Designing an antibody against a bacterial DPH-type MB domain

The target, a DPH-type MB domain-containing protein from bacteria, has the sequence: MNIVYDSDLSDELKPSVEEVIKESITEPCSCGCDEIYVSIQDGNKIDVKCYDCGTSYFELEVEIEEEEIAT

The starting binder, an antibody Fv, has the sequence: VH: EVQLVESGGGLVQPGGSLRLSCAASGFTLSDYSIHWVRQAPGKGLEWVASIIPRKRFRYYADSVKGRFTISADTSKNTAYLQMNSLRAEDTAVYYCARIQEEDGRYYILYWGQGTLVTVSS VL: DIQMTQSPSSLSASVGDRVTITCRASQSISNYLAWYQQKPGKAPKLLIYSNSNLQSGVPSRFSGSRSGTDFTLTISSLQPEDFATYYCQQGGSSIFYTFGQGTKVEIK

Modelled complex:
């Protein structure tokens, strides 16, 4: 199963997202596609969906890092 | 000995808020995924929310998304469920559960005794 | 989402009877299924994990089996203390936790 990541998803999150996908999506989409598109929305919501038809498999909320630099 | 103790349940009006606590002992909270599972009176078990520290994710049931927030304070070895915009259908006993993982298999060995939340006018 | 359809919703049986409870998964979950027993006013108790592994302290009259996506809990000789509600739960994912709706077992 192939995973395509949106460019806005940080590289440090990819291993954890991939682990969850491999556990949770064991069959191709009902449309027949076996490619998965992963995007981030609102800065902390990871959407995992079928690459072809856009059907969402699930959404994860990222634990927000405590420390941020305000500028 | 592994123990989970829920607290913070009570009577609240619709639209109100409560925060549930799950105090863990006998293990380090951040080493395990913690779930909240609820059971309405006379009804079955319904999973509510998960915090997965190793993967840095939180996950919520559709029925509570946007209203409930799961969190943890490792310094107190305690997980929390912040419940906002409460509705009558949220009335249930809320259990805290530690997930046991064995070779990619997930099941619940350790449950708390539950805390009752009643949402009523 | 993986749905778990549990049947029957209730049953009544005599001490010594063989009892079977079935859960069907809406898609393949391998052997990643657990069974729980819950008595009134108590938290659920794990009986079986990974389809067929008895949890420590669970009597050997409890067993689990699988045929494809159909999972069965069997109580080989029902005892008075087995009056309870039983739930299945799929455990193949760290984020999907789906319970069956439960089966209430009543002792005559």
């Amino acid at each position: 199963m192939n995973i395509v990541y949106d460019s806005d998803l940080s590289d440090e999150l990819k291993p954890s997202v991939e682990e969850v996908i491999k556990e949770s999506i064991t069959e191709p989409c009902s449309c027949g596609c076996d490619e998965i598109y992963v995007s981030i929305q609102d800065g902390n919501k990871i959407d995992v969906k079928c690459y072809d038809c856009g059907t969402s498999y699930f959404e994860l909320e990222v634990e927000i890092e405590e420390e941020e630099i305000a500028t | 000995e592994v123990q989970l103790v829920e607290s913070g349940g009570g009577l609240v009006q619709p639209g109100g808020s409560l925060r549930l606590s799950c105090a863990a002992s006998g293990f380090t909270l951040s080493d395990y995924s913690i779930h909240w599972v609820r059971q309405a009176p006379g009804k079955g078990l319904e999973w509510v929310a998960s915090i997965i520290p190793r993967k840095r994710f939180r996950y919520y049931a559709d029925s509570v998304k946007g209203r409930f927030t799961i969190s943890a304070d490792t310094s107190k070895n305690t997980a929390y469920l912040q419940m906002n915009s409460l509705r009558a259908e949220d009335t249930a006993v809320y259990y805290c559960a530690r997930i046991q993982e064995e070779d990619g298999r997930y099941y619940i060995l350790y449950w708390g005794q539950g805390t009752l939340v009643t949402v009523s006018s | 989402d993986i749905q778990m359809t549990q049947s029957p919703s209730s049953l009544s049986a005599s001490v010594g009877d063989r009892v079977t409870i079935t859960c069907r998964a809406s898609q393949s979950i391998s052997n990643y299924l657990a069974w729980y027993q819950q008595k009134p006013g108590k938290a659920p108790k794990l009986l079986i994990y990974s389809n067929s592994n008895l949890q420590s302290g669970v009597p050997s009259r409890f067993s689990g089996s699988r045929s494809g996506t159909d999972f069965t809990l069997t109580i080989s000789s029902l005892q008075p203390e087995d009056f309870a509600t039983y739930y299945c739960q799929q455990g193949g994912s760290s984020i999907f936790y789906t319970f069956g709706q439960g089966t209430k077992v009543e002792i005559k």

The site combines a helical face running from Leu13 to Ser24, a strand from Tyr57 to Val62, and neighbouring loops. It mixes hydrophobic side chains with many glutamates. Binder residues carry the prefix H: for the heavy chain or L: for the light chain, and target residues carry none. Numbering runs sequentially along each chain. Every structure and effect on binding described here comes from computation rather than experiment.

Problem. In CDR-H2, H:Arg54 forms a salt bridge with Glu19, and H:Phe57 lies against Ser16, Val17, Val20, Ile46, Leu60 and Val62. In CDR-L3, L:Gly92 grazes Glu23, and L:Phe96 rests on Ser24 and Phe58. Does H:Arg54Lys/H:Phe57Tyr/L:Gly92Ala/L:Phe96Arg confer improved recognition of the target?

Solution. No, predicted recognition worsens, and the starting design remains the running best. The candidate cannot be placed reliably on the target. Adding polar groups at two hydrophobic contacts may be responsible, but the edits cannot be judged separately.

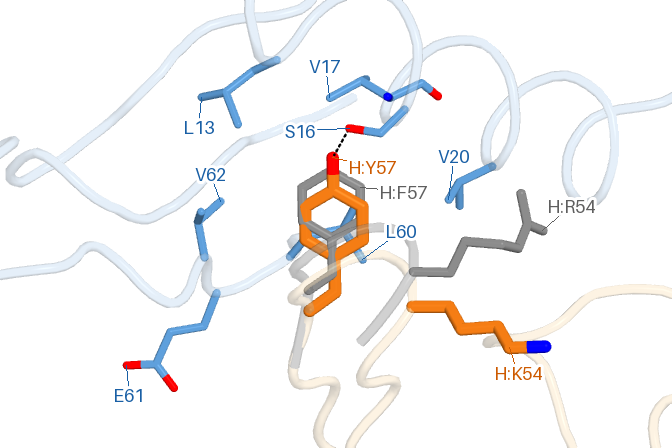
H:Phe57Tyr and H:Arg54Lys are shown with target Ser16, Val20 and Leu60, with old side chains gray, new ones orange and target residues blue. In every panel, a dashed line is a polar contact in that particular model; the text follows the consensus of the predictions, so the two can differ.

Problem. H:Lys55 lies against Glu19 and Val20 and forms a salt bridge with Glu23. May I ask whether H:Lys55Tyr is bad news for binding?

Solution. No, the prediction is neither good nor bad, and the edit is not kept. Tyrosine covers Ser16, Glu19 and Val20 and hydrogen-bonds to Glu19 and Glu23, which may offset the lost salt bridge.

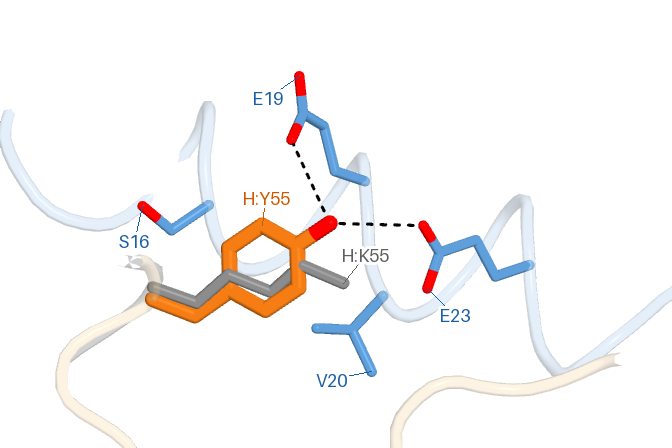
H:Lys55Tyr is shown with target Ser16, Glu19, Val20 and Glu23.

Problem. H:Lys55Leu replaces the same partner of Glu23 with a branched hydrocarbon. Is my colleague right that this candidate binds more poorly than the running best?

Solution. No, it is predicted to bind more strongly and becomes the running best. Leucine touches only Ser16, while H:Arg58 gains contact with Glu61. These contacts do not fully explain the gain, but the exposed salt bridge appears dispensable.

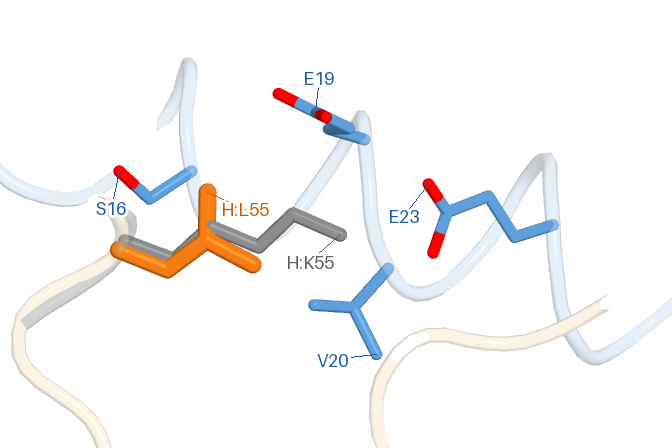
H:Lys55Leu is shown with target Ser16, Glu19, Val20 and Glu23.

Problem. L:Ser94 hydrogen-bonds to Glu23 through both backbone and side chain. True or false: L:Ser94Trp changes binding very little.

Solution. False; modelled binding deteriorates, so serine stays. Tryptophan leans on Val20 and Glu23 without those hydrogen bonds, and its neighbours L:Ile95 and L:Phe96 lose contact with Leu60 and Ser24, respectively. The large ring probably displaces a closely fitted loop.

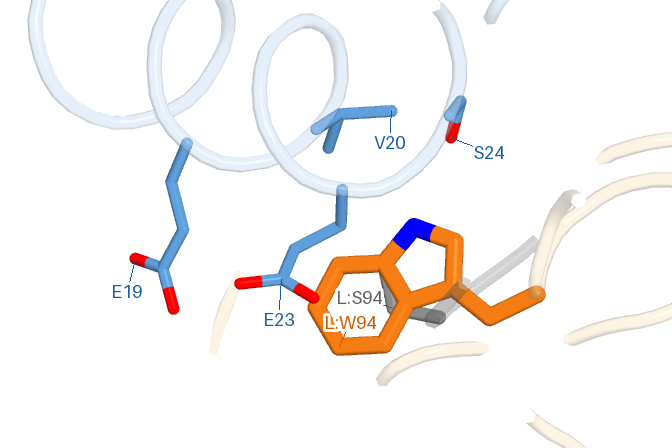
L:Ser94Trp is shown with target Val20, Glu23 and Ser24.

Problem. H:Leu55 touches Ser16, H:Phe57 spans helix and strand, L:Ser94 bonds to Glu23, and L:Ile95 contacts Val20, Phe58 and Leu60. What would you expect from H:Leu55Phe/H:Phe57Leu/L:Ser94His/L:Ile95Leu?

Solution. Expect weaker binding; the candidate is set aside. H:Phe55 adds contact with Glu19 and Val20, L:His94 retains a hydrogen bond to Glu23, and L:Leu95 keeps the same partners. H:Leu57, however, reaches only Ser16 and Leu60. Underfilling that hydrophobic patch is a plausible cause, though not an isolated one.

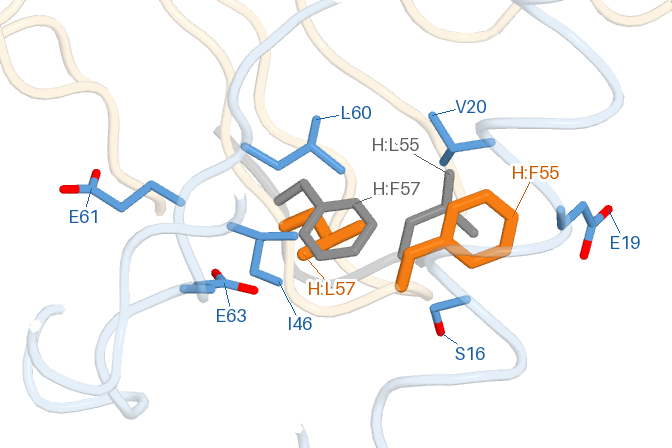
H:Phe57Leu and H:Leu55Phe are shown with target Ser16, Glu19, Val20 and Leu60.

Problem. H:Tyr59 rests on Phe58 and Glu59. L:Gly92 grazes Glu23, L:Ser93 hydrogen-bonds to Ser24, and L:Tyr97 has no lasting target contact. I only have budget for variants that improve binding. Does H:Tyr59Phe/L:Gly92Asn/L:Ser93Gly/L:Tyr97Leu qualify?

Solution. It qualifies; predicted binding rises sharply, and all four edits enter the running best. The binder shifts on the target. H:Phe59 now contacts Phe58 and Leu60, L:Asn92 makes a backbone hydrogen bond to Ser24, L:Gly93 skims the helix, and L:Leu97 stays clear. Losing the hydroxyl may let the ring at H:59 settle into more hydrophobic surroundings, but this candidate alone cannot assign credit.

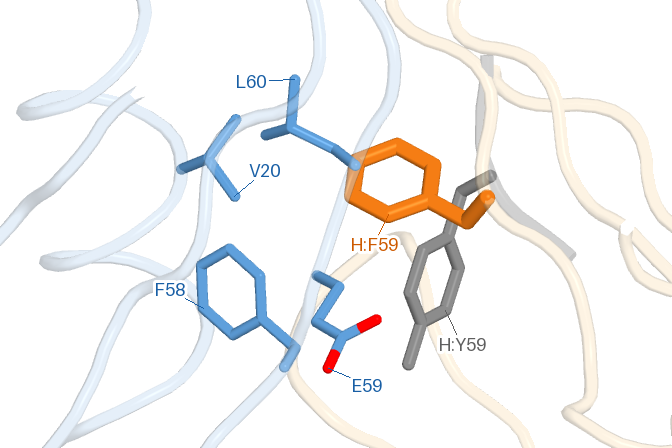
H:Tyr59Phe is shown with target Phe58, Glu59 and Leu60.

Problem. L:Asn92 sits against Ser24 and bonds to it through the backbone. Does the longer amide of L:Asn92Gln improve recognition?

Solution. No; computed recognition is essentially unaffected, and asparagine stays. Glutamine still touches Ser24, although the hydrogen bond disappears and L:Ile95 loses Val20. That bond seems to contribute little.

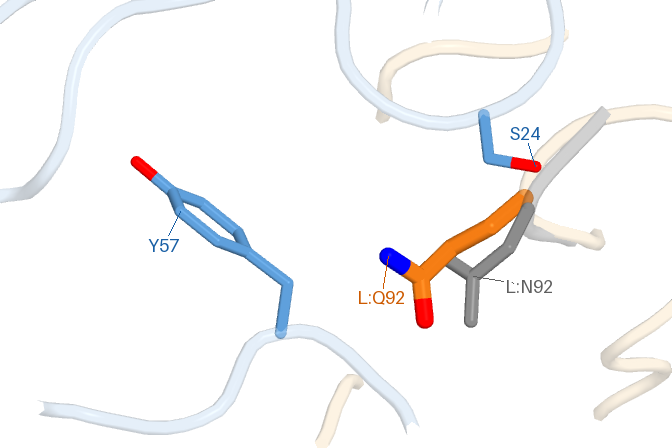
L:Asn92Gln is shown with target Ser24 and Tyr57.

Problem. L:Gly93 only brushes Glu23 and Ser24. If you don't mind my asking, is L:Gly93Arg bad news for binding?

Solution. Yes, it is predicted to be bad news, and glycine stays. Arginine reaches Tyr57, but the binder moves, separating L:Ser94 from its hydrogen bond with Glu23 and L:Ile95 from Val20. A long side chain here probably unseats the loop, despite a charge that complements the acidic target.

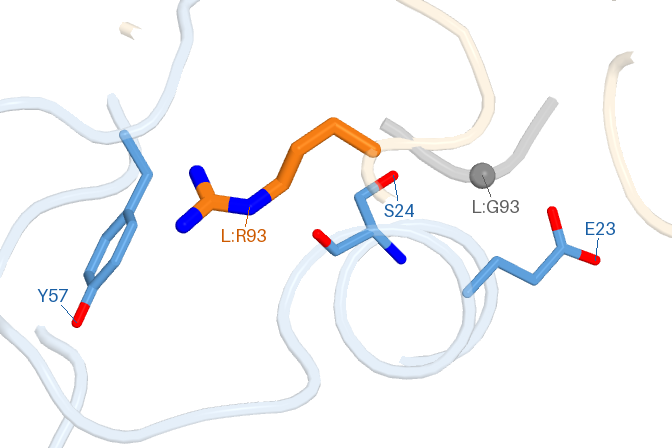
L:Gly93Arg is shown with target Glu23, Ser24 and Tyr57.

Problem. H:Phe57 contacts Ser16, Val17, Val20, Leu60 and Val62, while L:Tyr32 in CDR-L1 hydrogen-bonds to the backbone of Glu23. My colleague thinks H:Phe57Tyr/L:Tyr32Arg binds more poorly than the running best. What is your opinion?

Solution. The model agrees with your colleague, by a wide margin, and neither edit is kept. H:Tyr57 retains the ring's contacts and adds a hydrogen bond to Ser16, while L:Arg32 merely grazes Thr26. Burying a hydroxyl among hydrophobic residues may cost more than its bond repays, though the arginine could also be responsible.

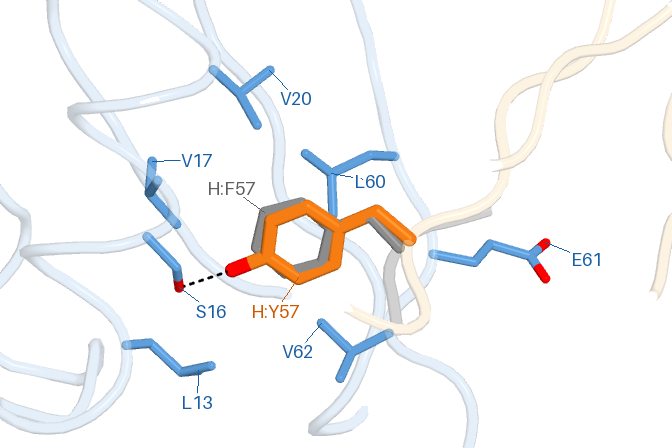
H:Phe57Tyr is shown with target Ser16, Val17, Val20, Leu60 and Val62.

Problem. H:Arg56 pairs backbone to backbone with Glu63 and also touches Glu65. H:Phe59 covers Phe58 and Leu60, L:Gly93 skims the helix, and L:Ser94 bonds to Glu23. True or false: H:Arg56Ala/H:Phe59Lys/L:Gly93Gln/L:Ser94Lys changes binding very little.

Solution. False; predicted binding deteriorates severely, and the candidate is dropped. No trustworthy arrangement of the complex emerges. A charge on the hydrophobic strand surface and added bulk in CDR-L3 are both reasonable suspects.

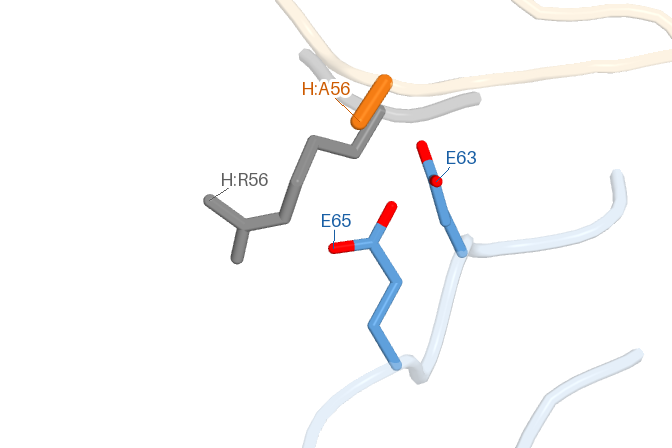
H:Arg56Ala is shown with target Glu63 and Glu65.

Problem. H:Phe57 bridges the helical Val17 and Val20 and the strand's Leu60 and Val62. What would you expect if H:Phe57Val alone were applied?

Solution. Expect much weaker binding; phenylalanine stays. Valine reaches only Leu60, and the binder shifts. This single edit suggests that hydrophobicity is not enough: the side chain must also be large enough to span the patch.

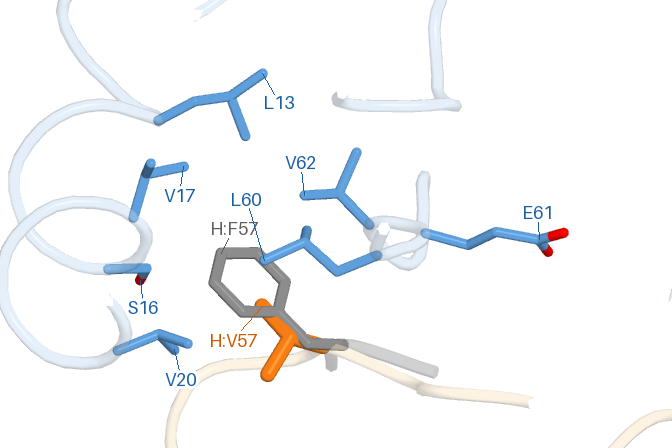
H:Phe57Val is shown with target Val17, Val20, Leu60 and Val62.

Problem. H:Arg54 pairs with Glu19, L:Asn31 grazes Thr26 and Glu27, L:Asn92 bonds to Ser24, and L:Phe96 rests on Phe58. With a budget only for improvements, does H:Arg54Glu/L:Asn31Asp/L:Asn92Asp/L:Phe96Tyr qualify?

Solution. It doesn't; computed binding goes down. H:Glu54 and L:Asp31 have no stable partners, L:Asp92 touches Ser24 without the hydrogen bond, and L:Tyr96 only brushes Tyr57 and Phe58. L:Ser94 also loses its bond to Glu23. Repulsion from nearby glutamates is plausible, but the tyrosine may contribute too.

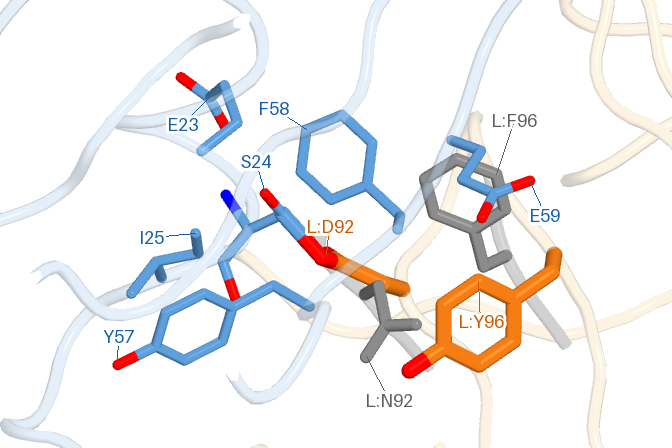
L:Asn92Asp and L:Phe96Tyr are shown with target Ser24, Tyr57 and Phe58.

Problem. H:Phe59 lies on Phe58 and Leu60. Does restoring the original hydroxyl with H:Phe59Tyr confer improved recognition?

Solution. No, predicted recognition worsens greatly, so phenylalanine stays. The ring trades Leu60 for Glu59, and H:Tyr60 loses contact with Glu61. The hydroxyl probably keeps the ring out of its hydrophobic seat. This reversal isolates H:Tyr59Phe as an important part of the earlier gain.

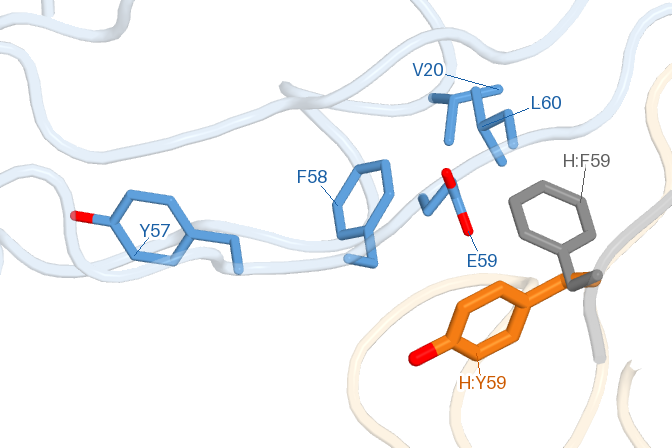
H:Phe59Tyr is shown with target Phe58, Glu59 and Leu60.

Problem. H:Arg56 and H:Arg58 pair with the backbones of Glu63 and Glu61, respectively, and H:Arg58 also forms a salt bridge with Glu63. H:Phe59 covers Phe58 and Leu60. L:Ile29 touches Tyr57 and makes backbone bonds with Thr26 and Glu27. May I ask whether H:Arg56Lys/H:Arg58Asn/H:Phe59Trp/L:Ile29Tyr is bad news?

Solution. Yes, modelled binding weakens, and the running best stands. The heavy chain's backbone pairing survives, and H:Lys56 gains a salt bridge with Glu65. However, H:Asn58 lacks the bridge to Glu63, H:Trp59 loses Phe58, and L:Tyr29 loses the backbone bonds. Any of these losses could matter.

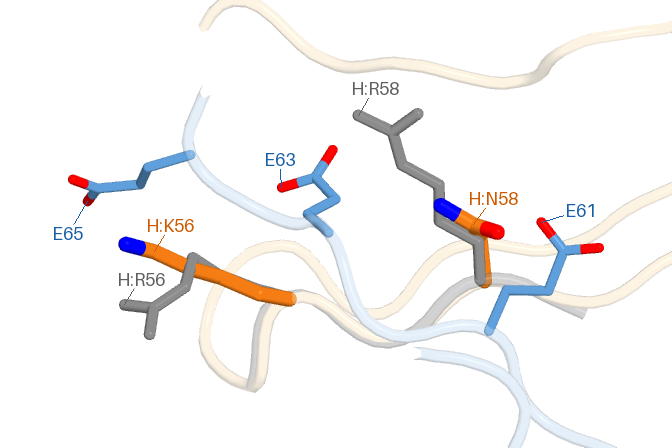
H:Arg56Lys and H:Arg58Asn are shown with target Glu61, Glu63 and Glu65.

Problem. L:Gln27 lightly contacts Cys29, Ser30, Thr55 and Tyr57, while L:Gly93 skims Glu23 and Ser24. Is it true, as my colleague thinks, that L:Gln27Tyr/L:Gly93Lys binds more poorly than the running best?

Solution. Yes, the prediction supports your colleague, and both edits are discarded. L:Tyr27 finds no lasting partner, and L:Lys93 only brushes Ser24, Ile25 and Tyr57. As with arginine at L:93, the bond from L:Ser94 to Glu23 disappears, suggesting similar crowding, although the tyrosine's share is unknown.

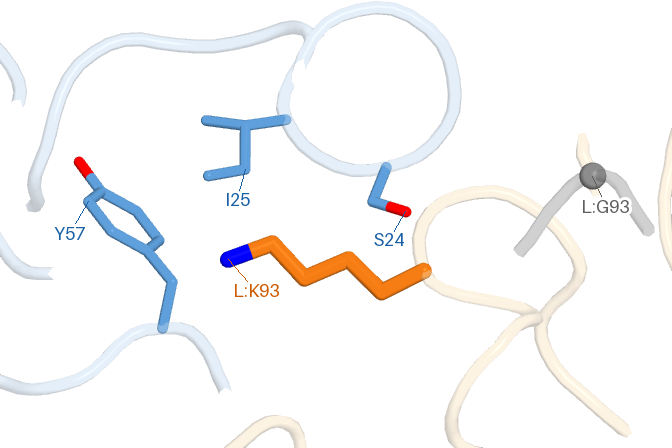
L:Gly93Lys is shown with target Ser24, Ile25 and Tyr57, with the old binder laid onto the new pose.

Problem. H:Phe57 occupies the patch between helix and strand, and L:Phe96 rests on Phe58. True or false: H:Phe57Lys/L:Phe96Leu changes binding very little.

Solution. False; computed binding falls steeply, and both rings stay. The model finds no dependable way to seat this candidate. Placing a charge among valines and leucine is the likelier cause, though the loss of the light-chain ring is not tested separately.

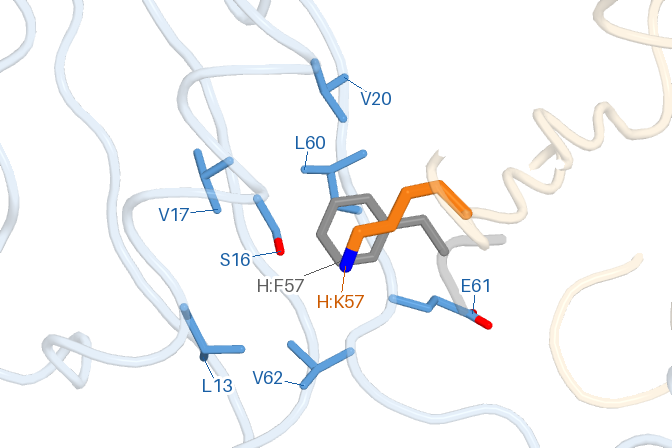
H:Phe57Lys is shown with target Val17, Val20, Leu60 and Val62.

Problem. L:Tyr32 hydrogen-bonds to the backbone of Glu23, and L:Asn92 bonds through its own backbone to Ser24. What would you expect from L:Tyr32Glu/L:Asn92Gly?

Solution. Expect stronger binding; this candidate becomes the running best. L:Glu32 has no steady partner and L:Gly92 only skims Glu23 and Ser24, but L:Gln27 now lies against Cys29 and hydrogen-bonds to Ser30. Removing bulk may let CDR-L1 settle against the target's loop. Neither edit can be credited alone.

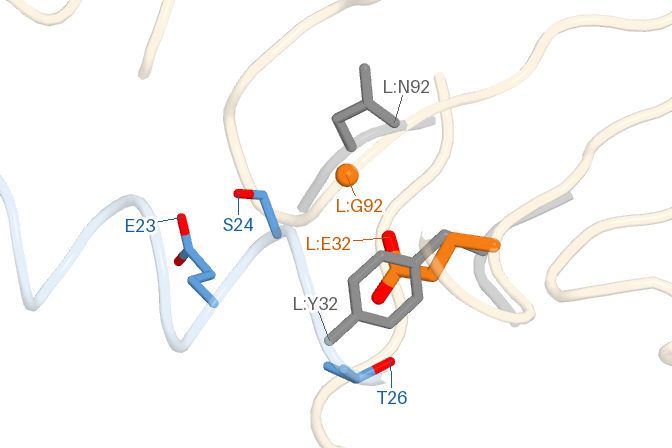
L:Asn92Gly and L:Tyr32Glu are shown with target Glu23, Ser24 and Thr26.

That candidate is the best overall, with a confidently modelled interface and far better predicted binding than the start. It carries H:Lys55Leu/H:Tyr59Phe/L:Tyr32Glu/L:Ser93Gly/L:Tyr97Leu, with L:92 back to glycine.

Its sequence is: VH: EVQLVESGGGLVQPGGSLRLSCAASGFTLSDYSIHWVRQAPGKGLEWVASIIPRLRFRFYADSVKGRFTISADTSKNTAYLQMNSLRAEDTAVYYCARIQEEDGRYYILYWGQGTLVTVSS VL: DIQMTQSPSSLSASVGDRVTITCRASQSISNELAWYQQKPGKAPKLLIYSNSNLQSGVPSRFSGSRSGTDFTLTISSLQPEDFATYYCQQGGGSIFLTFGQGTKVEIK

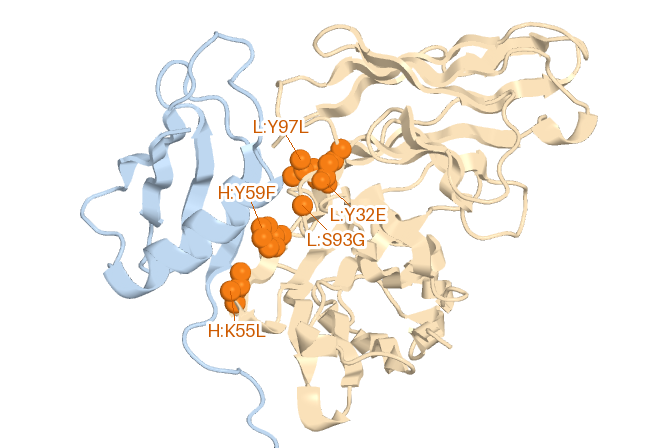
The whole final complex is shown with the target pale blue, the binder pale orange and side chains that differ from the start as orange spheres.

For this target, the predictions favor two phenylalanines on the hydrophobic surface: H:Phe57 spanning Val17, Val20, Leu60 and Val62, and H:Phe59 on Phe58 and Leu60. L:Ile95 adds contact with Val20 and Phe58. At H:55, leucine is favored over lysine or tyrosine.

Around this core, the favored design pairs the backbone of CDR-H2 with Glu61 and Glu63, and that of L:Ile29 with Thr26 and Glu27. H:Arg54, H:Arg56 and H:Arg58 meet Glu19, Glu66 and Glu63, respectively, though their individual value is untested. Beside the helix, the predictions favor small residues: glycine at L:93, and serine at L:94 to hydrogen-bond with Glu23.

They argue against a small side chain at H:57, a hydroxyl at H:59 and bulk at L:93 or L:94. Less certainly, they disfavor polar groups at H:57 and new acids facing the target's glutamates. Despite the target's acidity, they favor hydrophobic fit and well-seated loops over simply adding positive charge.